Target, a YbjN domain-containing protein from Corynebacterium nuruki: MRLDALTGLLDEAEVDYQISNGVAVVVLPGEKRLKTNALFIPQDGMFRVEAFVCRAVEEAHTEVYRLLLQHNRRAFGVHYTLDNNNDIYLAGQLPDSVTAEDIQRVLGQILELADGDFNHILELGFESSIRREWKWRLKRGEPTFNLAAFQRLRPDYEEGRPESPVAPGEGTLPPAPGQ
Starting binder, a 94-residue minibinder: SRAALARMFGFLQKKVYDAILDGDDDLDDILDEVFDKYGLDLDDDDYEEIYEEARELFEELEEKGNYMLILQQYIYGGPKDDIEVAVEYVQENL

Predicted structure:
């Protein structure tokens, strides 16, 4: 599929995109601060879709990879895969015959998987790093709002403990780029 | 490439930070691990330059403690934050 045919398909699907080096990029907003870049890459007789999820996990590889494989059973158009560095991607190859409806369905699948599974992948695959960050921030009195999804990993975790509200502009953590 | 450099730098930052938390300041061991991971064989001048960057990072993190930024750079860095990096990386691995 040529790039102009691919962007025509995205236009028909009423999807906003930008072009970078011959690739059409659709930015999918996740919950809160997480976004996913869905890359549409023209190829002869088809196109690829690629979405980065996260870096290679540090631990619990078997448990993480089982989760990814099990969720692939219900995936449409894209599937979890590892690149050569074991970074986690959603990827797929789709024929020239796909419709604008198929494009919308693939984007919905990317968002459901990447946004829906992200915290679970991190909790398993970066558990030690998240526990270190909890300990350090609590010891120093630093803001903890970026760790809010990982309450189970804090050293003083108590089931059902209410979280403290975070006031706007409080804390030293810079905004996420592109947010 | 920018994508490869972003990934290597994020890994280096993560290893420096883990060393601070563990009380380990052996930067030569950290650099050896990074170089082995990325298959690098640097001359003395390039090695010294990267060593000084790692030492400056170590001192900055030890004083300021901005760990969340470094964890974000390791987990997300490049492909989630920079569309050009995301595109370049995927195109290099096609």
């Amino acid at each position: 599929m040529r790039l102009d045919a691919l962007t025509g398909l995205l236009d028909e699907a009423e999807v906003d995109y930008q072009i970078s080096n011959g690739v059409a990029v659709v930015v999918l907003p996740g919950e809160k601060r997480l976004k996913t870049n869905a890359l549409f890459i023209p190829q002869d007789g088809m196109f690829r879709v690629e979405a980065f999820v996260c870096r290679a996990v540090e631990e619990a590889h078997t448990e993480v990879y089982r989760l990814l494989l099990q969720h692939n059973r219900r995936a449409f158009g894209v599937h979890y895969t590892l690149d050569n560095n074991n970074d986690i991607y959603l990827a797929g190859q789709l024929p020239d015959s796909v419709t604008a409806e198929d494009i919308q369905r693939v984007l919905g699948q990317i968002l459901e998987l990447a946004d829906g599974d992200f915290n679970h992948i991190l909790e398993l695959g970066f558990e030690s790093s998240i526990r270190r960050e909890w300990k350090w921030r609590l010891k120093r009195g630093e803001p903890t709002f970026n760790l809010a999804a990982f309450q189970r990993l804090r050293p003083d975790y108590e089931e059902g403990r209410p979280e403290s509200p975070v006031a706007p502009g409080e804390g030293t953590l810079p905004p996420a780029p592109g947010q | 490439s920018r994508a490869a450099l972003a990934r290597m730098f994020g890994f280096l930052q993560k290893k420096v930070y883990d060393a601070i938390l563990d009380g380990d300041d052996d930067l030569d061991d950290i650099l050896d691990e990074v170089f082995d991971k990325y298959g690098l064989d640097l001359d003395d001048d390039d090695y010294e330059e990267i060593y000084e960057e790692a030492r400056e990072l170590f001192e900055e993190l030890e004083e300021k403690g901005n760990y969340m930024l470094i964890l974000q750079q390791y987990i997300y860095g490049g492909p989630k934050d920079d569309i050009e990096v995301a595109v370049e990386y995927v195109q290099e691995n096609l």

The site on the target combined a β-sheet face, including Val23, Val25 and Leu39, with helices carrying Phe118, Leu122, Phe126, Ser129, Arg132 and Trp136. On the starting binder, helix 1 supplied charge: Arg7 paired with target Asp87, Lys14 with Glu58 and Asp18 with Arg132. Helix 4 laid Leu71, Tyr74, Ile75 and Tyr76 along the target helices, and helix 5 set Ile83, Val87 and Val90 against the sheet, with Tyr89 and Gln91 making polar contacts at its edge. All structures and outcomes here were computed, not measured, and the predicted effects on binding may be mistaken. The starting binder served as the first baseline.

The first mutant had arginine in place of Lys14 on helix 1 and phenylalanine in place of Gln91 on helix 5. It was a poorer predicted binder, and the baseline stayed as it was. Lys14 had formed a salt bridge with target Glu58 and a hydrogen bond to Ser129, while the Gln91 side chain had hydrogen-bonded to Asn21. The mutant's interface was not modelled reliably, so its new contacts could not be read. One likely factor is that phenylalanine cannot replace the side-chain hydrogen bonds of Gln91; arginine kept the positive charge at position 14, so charge alone does not implicate that change.

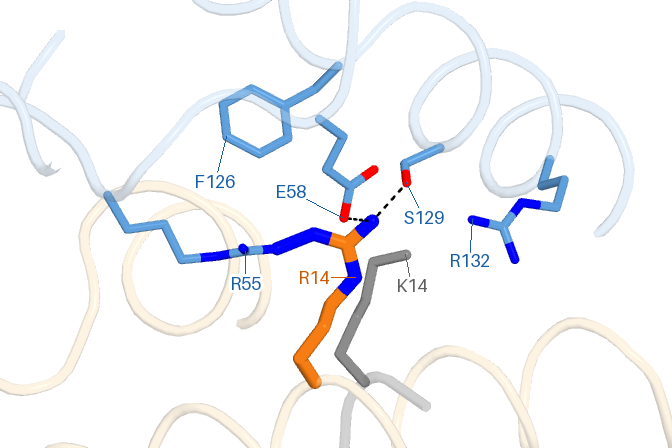
Arginine (orange) in place of binder Lys14 (gray), with target residues Arg55, Glu58, Phe126, Ser129 and Arg132 in blue. Each close-up shows one of several predicted models, with close polar atoms joined by dashes; the text follows the consensus of the predictions, so the two can differ.

The next mutant placed aspartate at Lys14 and tryptophan at Asp22, both on helix 1. It underperformed the baseline in silico and was not carried forward. Lys14 had paired with target Glu58, whereas Asp22 had made only slight contact with Arg132. Again the model gave no dependable view of the new contacts. Aspartate would put a negative charge where a positive one had met Glu58, which probably hurt, though the tryptophan may have contributed.

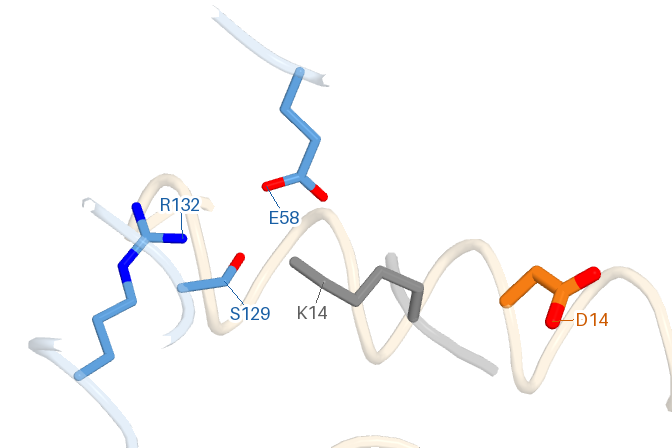
Aspartate in place of binder Lys14, laid onto the earlier design's pose, with target Glu58, Ser129 and Arg132.

Another mutant carried arginine in place of Lys64 on helix 3 and methionine in place of Leu94 at the C-terminal end. It was expected to bind about as well as the baseline, which was kept. Residue 64 only grazed target Arg140 before and after, and residue 94 packed against Ile41 and Arg48 in both forms. Both changes preserved the general character of the side chain, which may be why little shifted.

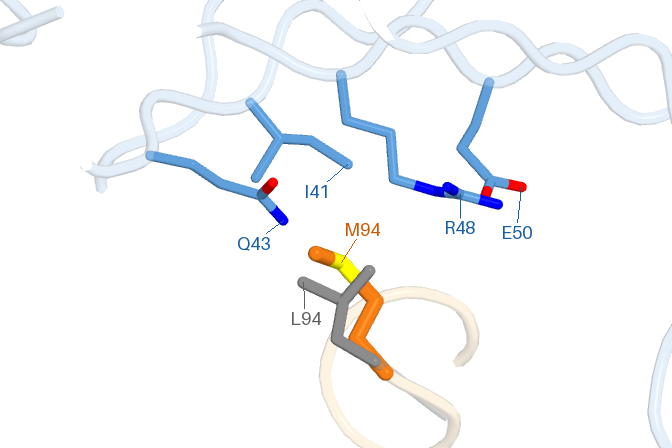
Methionine in place of binder Leu94, with target Ile41, Gln43, Arg48 and Glu50.

Histidine in place of Leu71 on helix 4 was then combined with valine in place of Leu94. The mutant was expected to be a weaker binder, and the baseline was unchanged. Leu71 had packed on target Ser129, and Leu94 on Ile41 and Arg48. No trustworthy arrangement of the new side chains emerged. Both changes reduced greasy bulk, a plausible cause, but the pair cannot be separated.

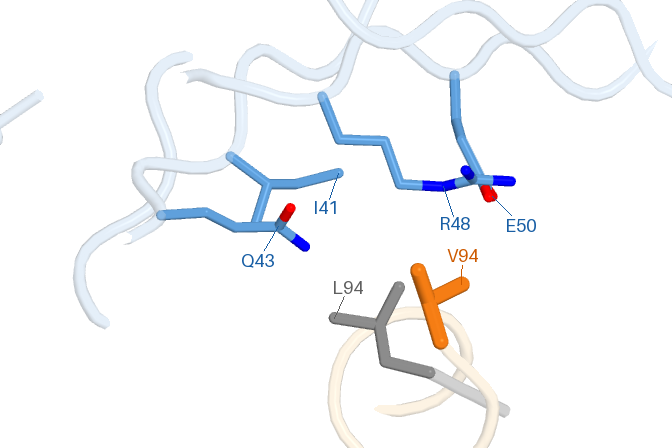
Valine in place of binder Leu94, with target Ile41, Gln43, Arg48 and Glu50.

The following mutant had serine in place of Leu69, in the loop before helix 4, and glutamine in place of Asn93 near the end of helix 5. It outperformed the baseline in silico and became the new baseline. Leu69 had only brushed target Pro174; Ser69 hydrogen-bonded to Glu133. Asn93 had made slight contact with Asn84; Gln93 packed on Asp83 and Asn84 and hydrogen-bonded to Asn84. Polar side chains probably suited these polar neighbors better, although the share owed to each change is unknown.

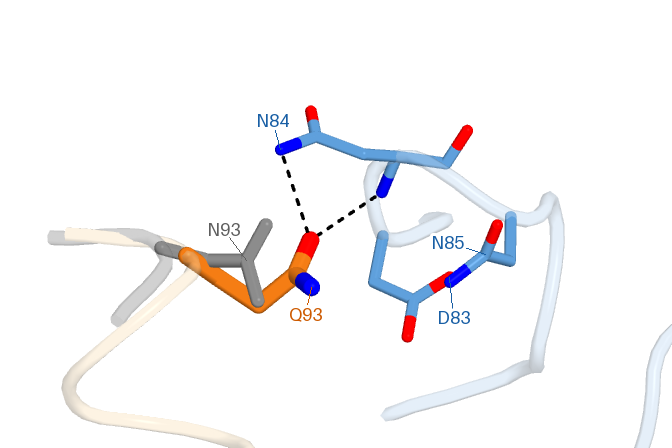
Glutamine in place of binder Asn93, with target Asp83, Asn84 and Asn85.

Two loop changes followed: aspartate in place of Asn66 and tryptophan in place of Asp81. The mutant was level with the baseline, which was retained. Residue 66 touched the target only lightly in either form. Asp81 had made a backbone hydrogen bond to target Lys35, while Trp81 packed on Leu34 and Lys35. Elsewhere, Arg7 lost its salt bridge with Asp87, so the new aromatic contact may have been offset by that loss.

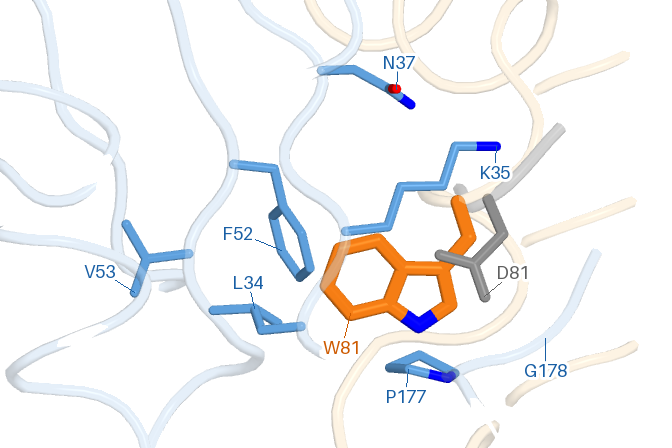
Tryptophan in place of binder Asp81, with target Leu34, Lys35, Asn37, Phe52, Val53, Pro177 and Gly178.

Histidine in place of Leu71 was tried again, this time with glutamine in place of Gly77 at the end of helix 4. The modelled interface deteriorated, and the baseline stood. Leu71 had packed on target Ser129, Ile130 and Glu133; His71 kept only Glu133, gaining a hydrogen bond to it. Gln77 made no more than light contact. Ser69 also lost its hydrogen bond to Glu133. Losing the hydrophobic contact with Ile130 may have cost more than the new polar contact returned.

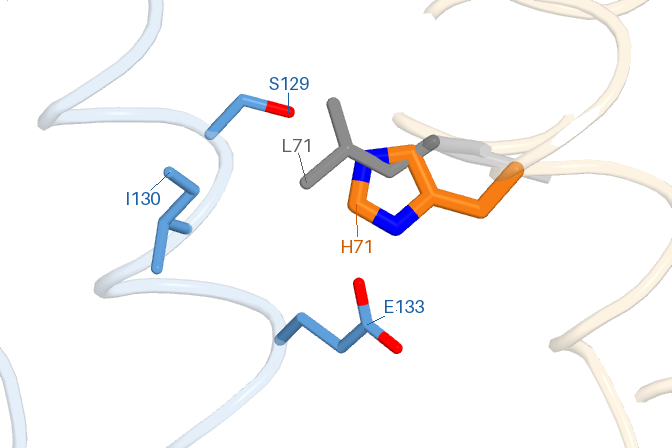
Histidine in place of binder Leu71, with target Ser129, Ile130 and Glu133.

A further mutant had valine in place of Ile20 on helix 1 and phenylalanine in place of Gln72 on helix 4. It was a better predicted binder and became the baseline. Ile20 had held no steady contact, whereas Val20 packed on target Trp136. Gln72 had hydrogen-bonded to Asn146 and touched Pro174; Phe72 packed on Leu122, Asn146, Leu147 and Phe150. An aromatic ring probably fitted this largely hydrophobic patch better than a polar chain, though valine may have helped.

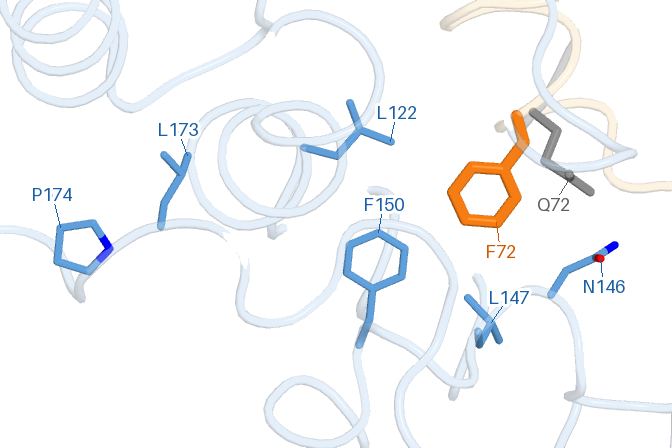
Phenylalanine in place of binder Gln72, with target Leu122, Asn146, Leu147, Phe150, Leu173 and Pro174.

On helix 4, valine then replaced Phe72 while tryptophan replaced Tyr76. The mutant was expected to be a much weaker binder, and the baseline remained. Phe72 had covered target Leu122, Asn146, Leu147 and Phe150; Val72 reached nothing steadily. Residue 76 moved from Phe118 to Arg33 and Leu34. Valine was probably too small to span the patch, but the tryptophan may share the blame.

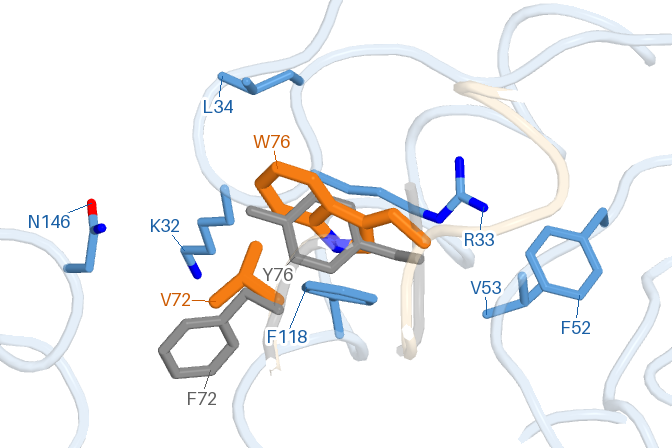
Tryptophan in place of binder Tyr76 and valine in place of Phe72, with target Lys32, Arg33, Leu34, Phe52, Val53, Phe118 and Asn146.

Next came isoleucine in place of Ser69 and glutamine in place of Tyr74. In silico this mutant underperformed the baseline by a wide margin, so the baseline was kept. Ser69 had hydrogen-bonded to target Glu133, and Tyr74 had packed on Arg55. The new contacts could not be modelled with confidence. Isoleucine cannot make the side-chain hydrogen bond and glutamine lacks the aromatic ring, so either change could have contributed.

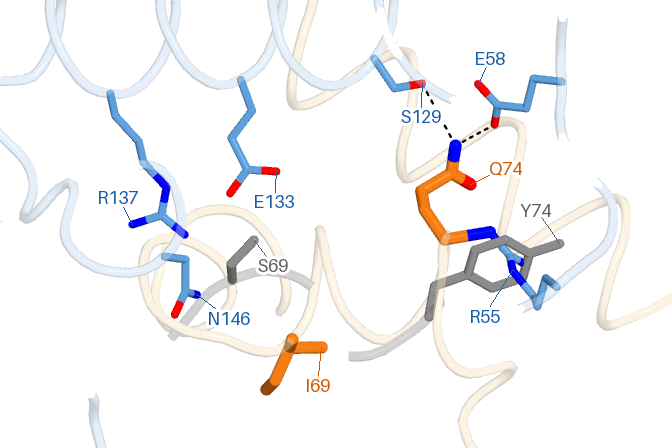
Glutamine in place of binder Tyr74 and isoleucine in place of Ser69, with target Arg55, Glu58, Ser129, Glu133, Arg137 and Asn146.

Lysine in place of Leu61 on helix 3 was paired with phenylalanine in place of the binder's Tyr89 on helix 5. The result was a poorer predicted binder, and the baseline did not change. Leu61 had lightly touched target Trp136 and Arg140; Lys61 held no steady contact. Phe89 lost the hydrogen bond to target Asn85, as expected without the tyrosine hydroxyl. Lys80 gained a salt bridge with Asp87, evidently not enough to compensate.

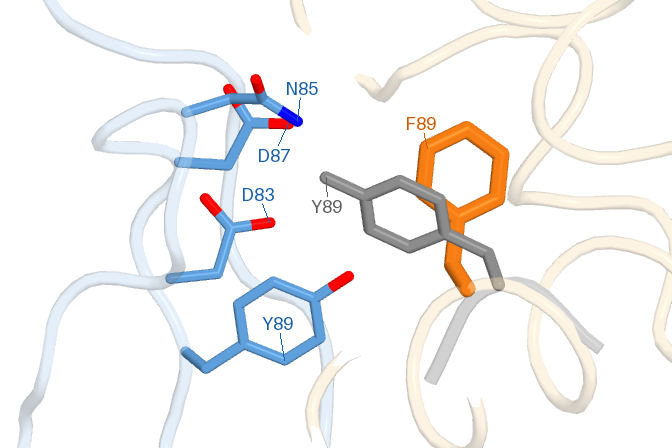
Phenylalanine in place of binder Tyr89, with target Asp83, Asn85, Asp87 and Tyr89.

Serine in place of Asn66 and glutamine in place of Lys80 made up the next mutant, both in loops. The modelled interface improved, and this design became the baseline. Ser66 packed on target Trp136 and its backbone hydrogen-bonded to Glu142 as well as Arg137, where Asn66 had reached only Arg137. Lys80 had lightly touched Arg33, Lys35 and Asn37; Gln80 packed on Phe52 and made a backbone hydrogen bond to Asn37. Removing a positive charge near Arg33 and Lys35 may have helped, but the two changes were not tested apart.

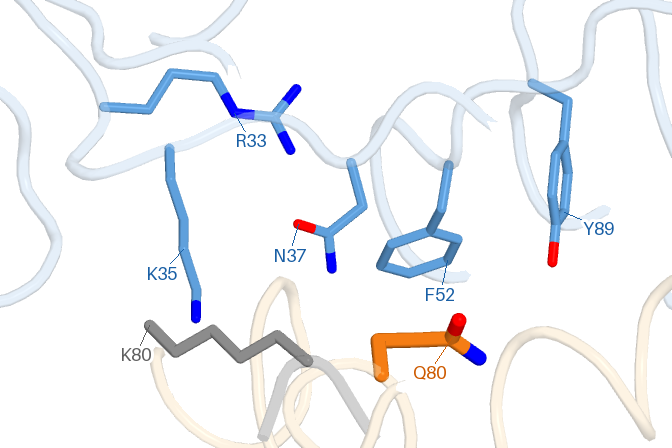
Glutamine in place of binder Lys80, with target Arg33, Lys35, Asn37, Phe52 and Tyr89.

Glutamate in place of Asp22 and proline in place of Tyr74 were introduced together. The modelled interface deteriorated sharply, and the baseline was retained. Glu22 kept the salt bridge with target Arg132. Residue 74 exchanged packing on Arg55 for a backbone hydrogen bond to it and packing on Leu122 and Phe126. These contacts do not account for so large a drop; proline's tendency to disrupt helices is one possible reason.

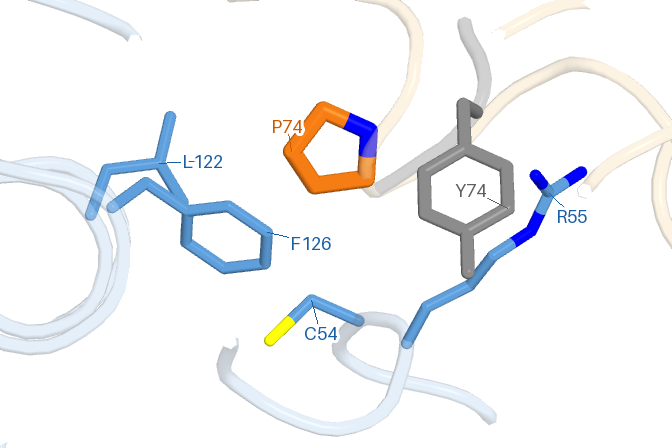
Proline in place of binder Tyr74, with the old binder laid onto the new pose and target Cys54, Arg55, Leu122 and Phe126 shown.

Another mutant had glutamine in place of Gly65 and glycine in place of the binder's Tyr89. It was predicted to bind far more weakly than the baseline, which stayed in place. Gln65 packed on target Glu142, but Gly89 lost every steady contact, including hydrogen bonds to Asp83 and Asn85. With no side chain, glycine could not replace them, a probable contributor to the drop.

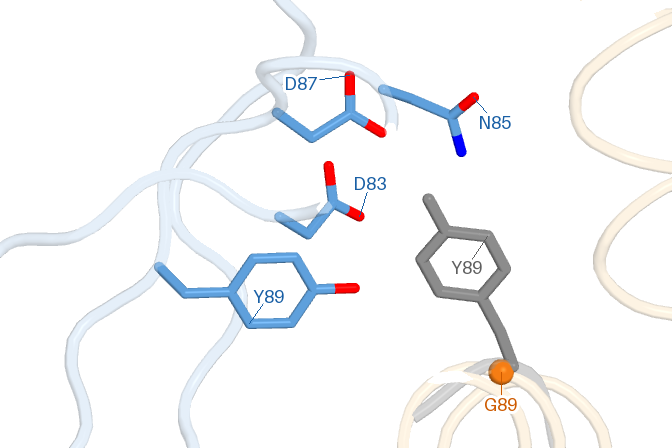
Glycine in place of binder Tyr89, with target Asp83, Asn85, Asp87 and Tyr89.

Methionine in place of Ser66 was joined by leucine in place of Gln91. The mutant was expected to bind less well than the baseline, which was left unaltered. Met66 packed on target Glu133 and Trp136, but the backbone hydrogen bond to Glu142 was lost. Leu91 packed on Asn21, Val23 and Ile41 without the side-chain hydrogen bonds Gln91 had made to Asn21. Greater hydrophobic contact apparently did not make up for the lost polar ones.

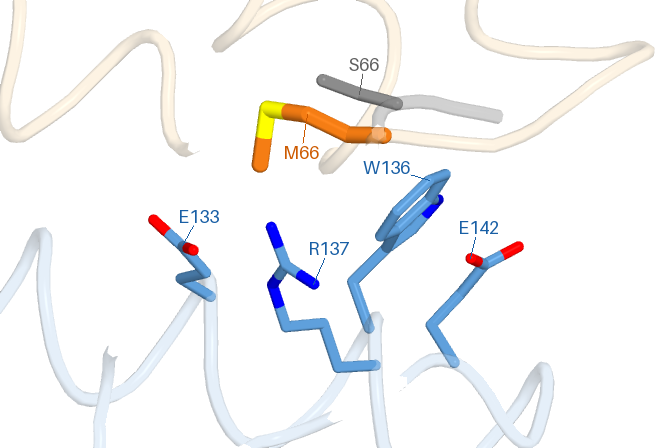
Methionine in place of binder Ser66, with target Glu133, Trp136, Arg137 and Glu142.

The best design overall therefore carried Val20, Ser66, Ser69, Phe72, Gln80 and Gln93, and was expected to be a far stronger binder than the starting one: SRAALARMFGFLQKKVYDAVLDGDDDLDDILDEVFDKYGLDLDDDDYEEIYEEARELFEELEEKGSYMSILFQYIYGGPQDDIEVAVEYVQEQL

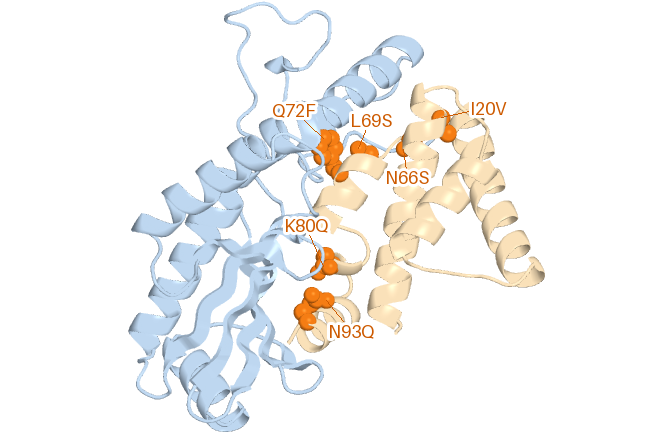
The complete complex, with the target in pale blue, the binder in pale orange and side chains that differ from the starting design as orange spheres.

For this target, the predictions favored a binder with distinct chemistry in each region. On helix 1, Arg7, Lys14 and Asp18 faced target charges, and Lys14 was best left alone: arginine and aspartate there both appeared in weaker mutants, though never by themselves. On helix 4, a large aromatic at position 72 suited the patch around Leu122, Leu147 and Phe150, a hydrophobic residue suited position 71, and tyrosine was favored at 74 and 76. Small, polar or helix-breaking replacements there coincided with losses, some of them large.

In the loops, serine did well at 66 and 69 and glutamine at 80, while bulkier hydrophobic residues at 66 and 69 came with poorer predictions. On helix 5, Ile83, Val87 and Val90 covered the sheet, while Tyr89, Gln91 and Gln93 met its polar edge, where side chains able to hydrogen-bond were favored. Position 94 tolerated methionine in place of leucine. Because every mutant combined two changes, these preferences describe patterns across pairs rather than proven effects of single residues.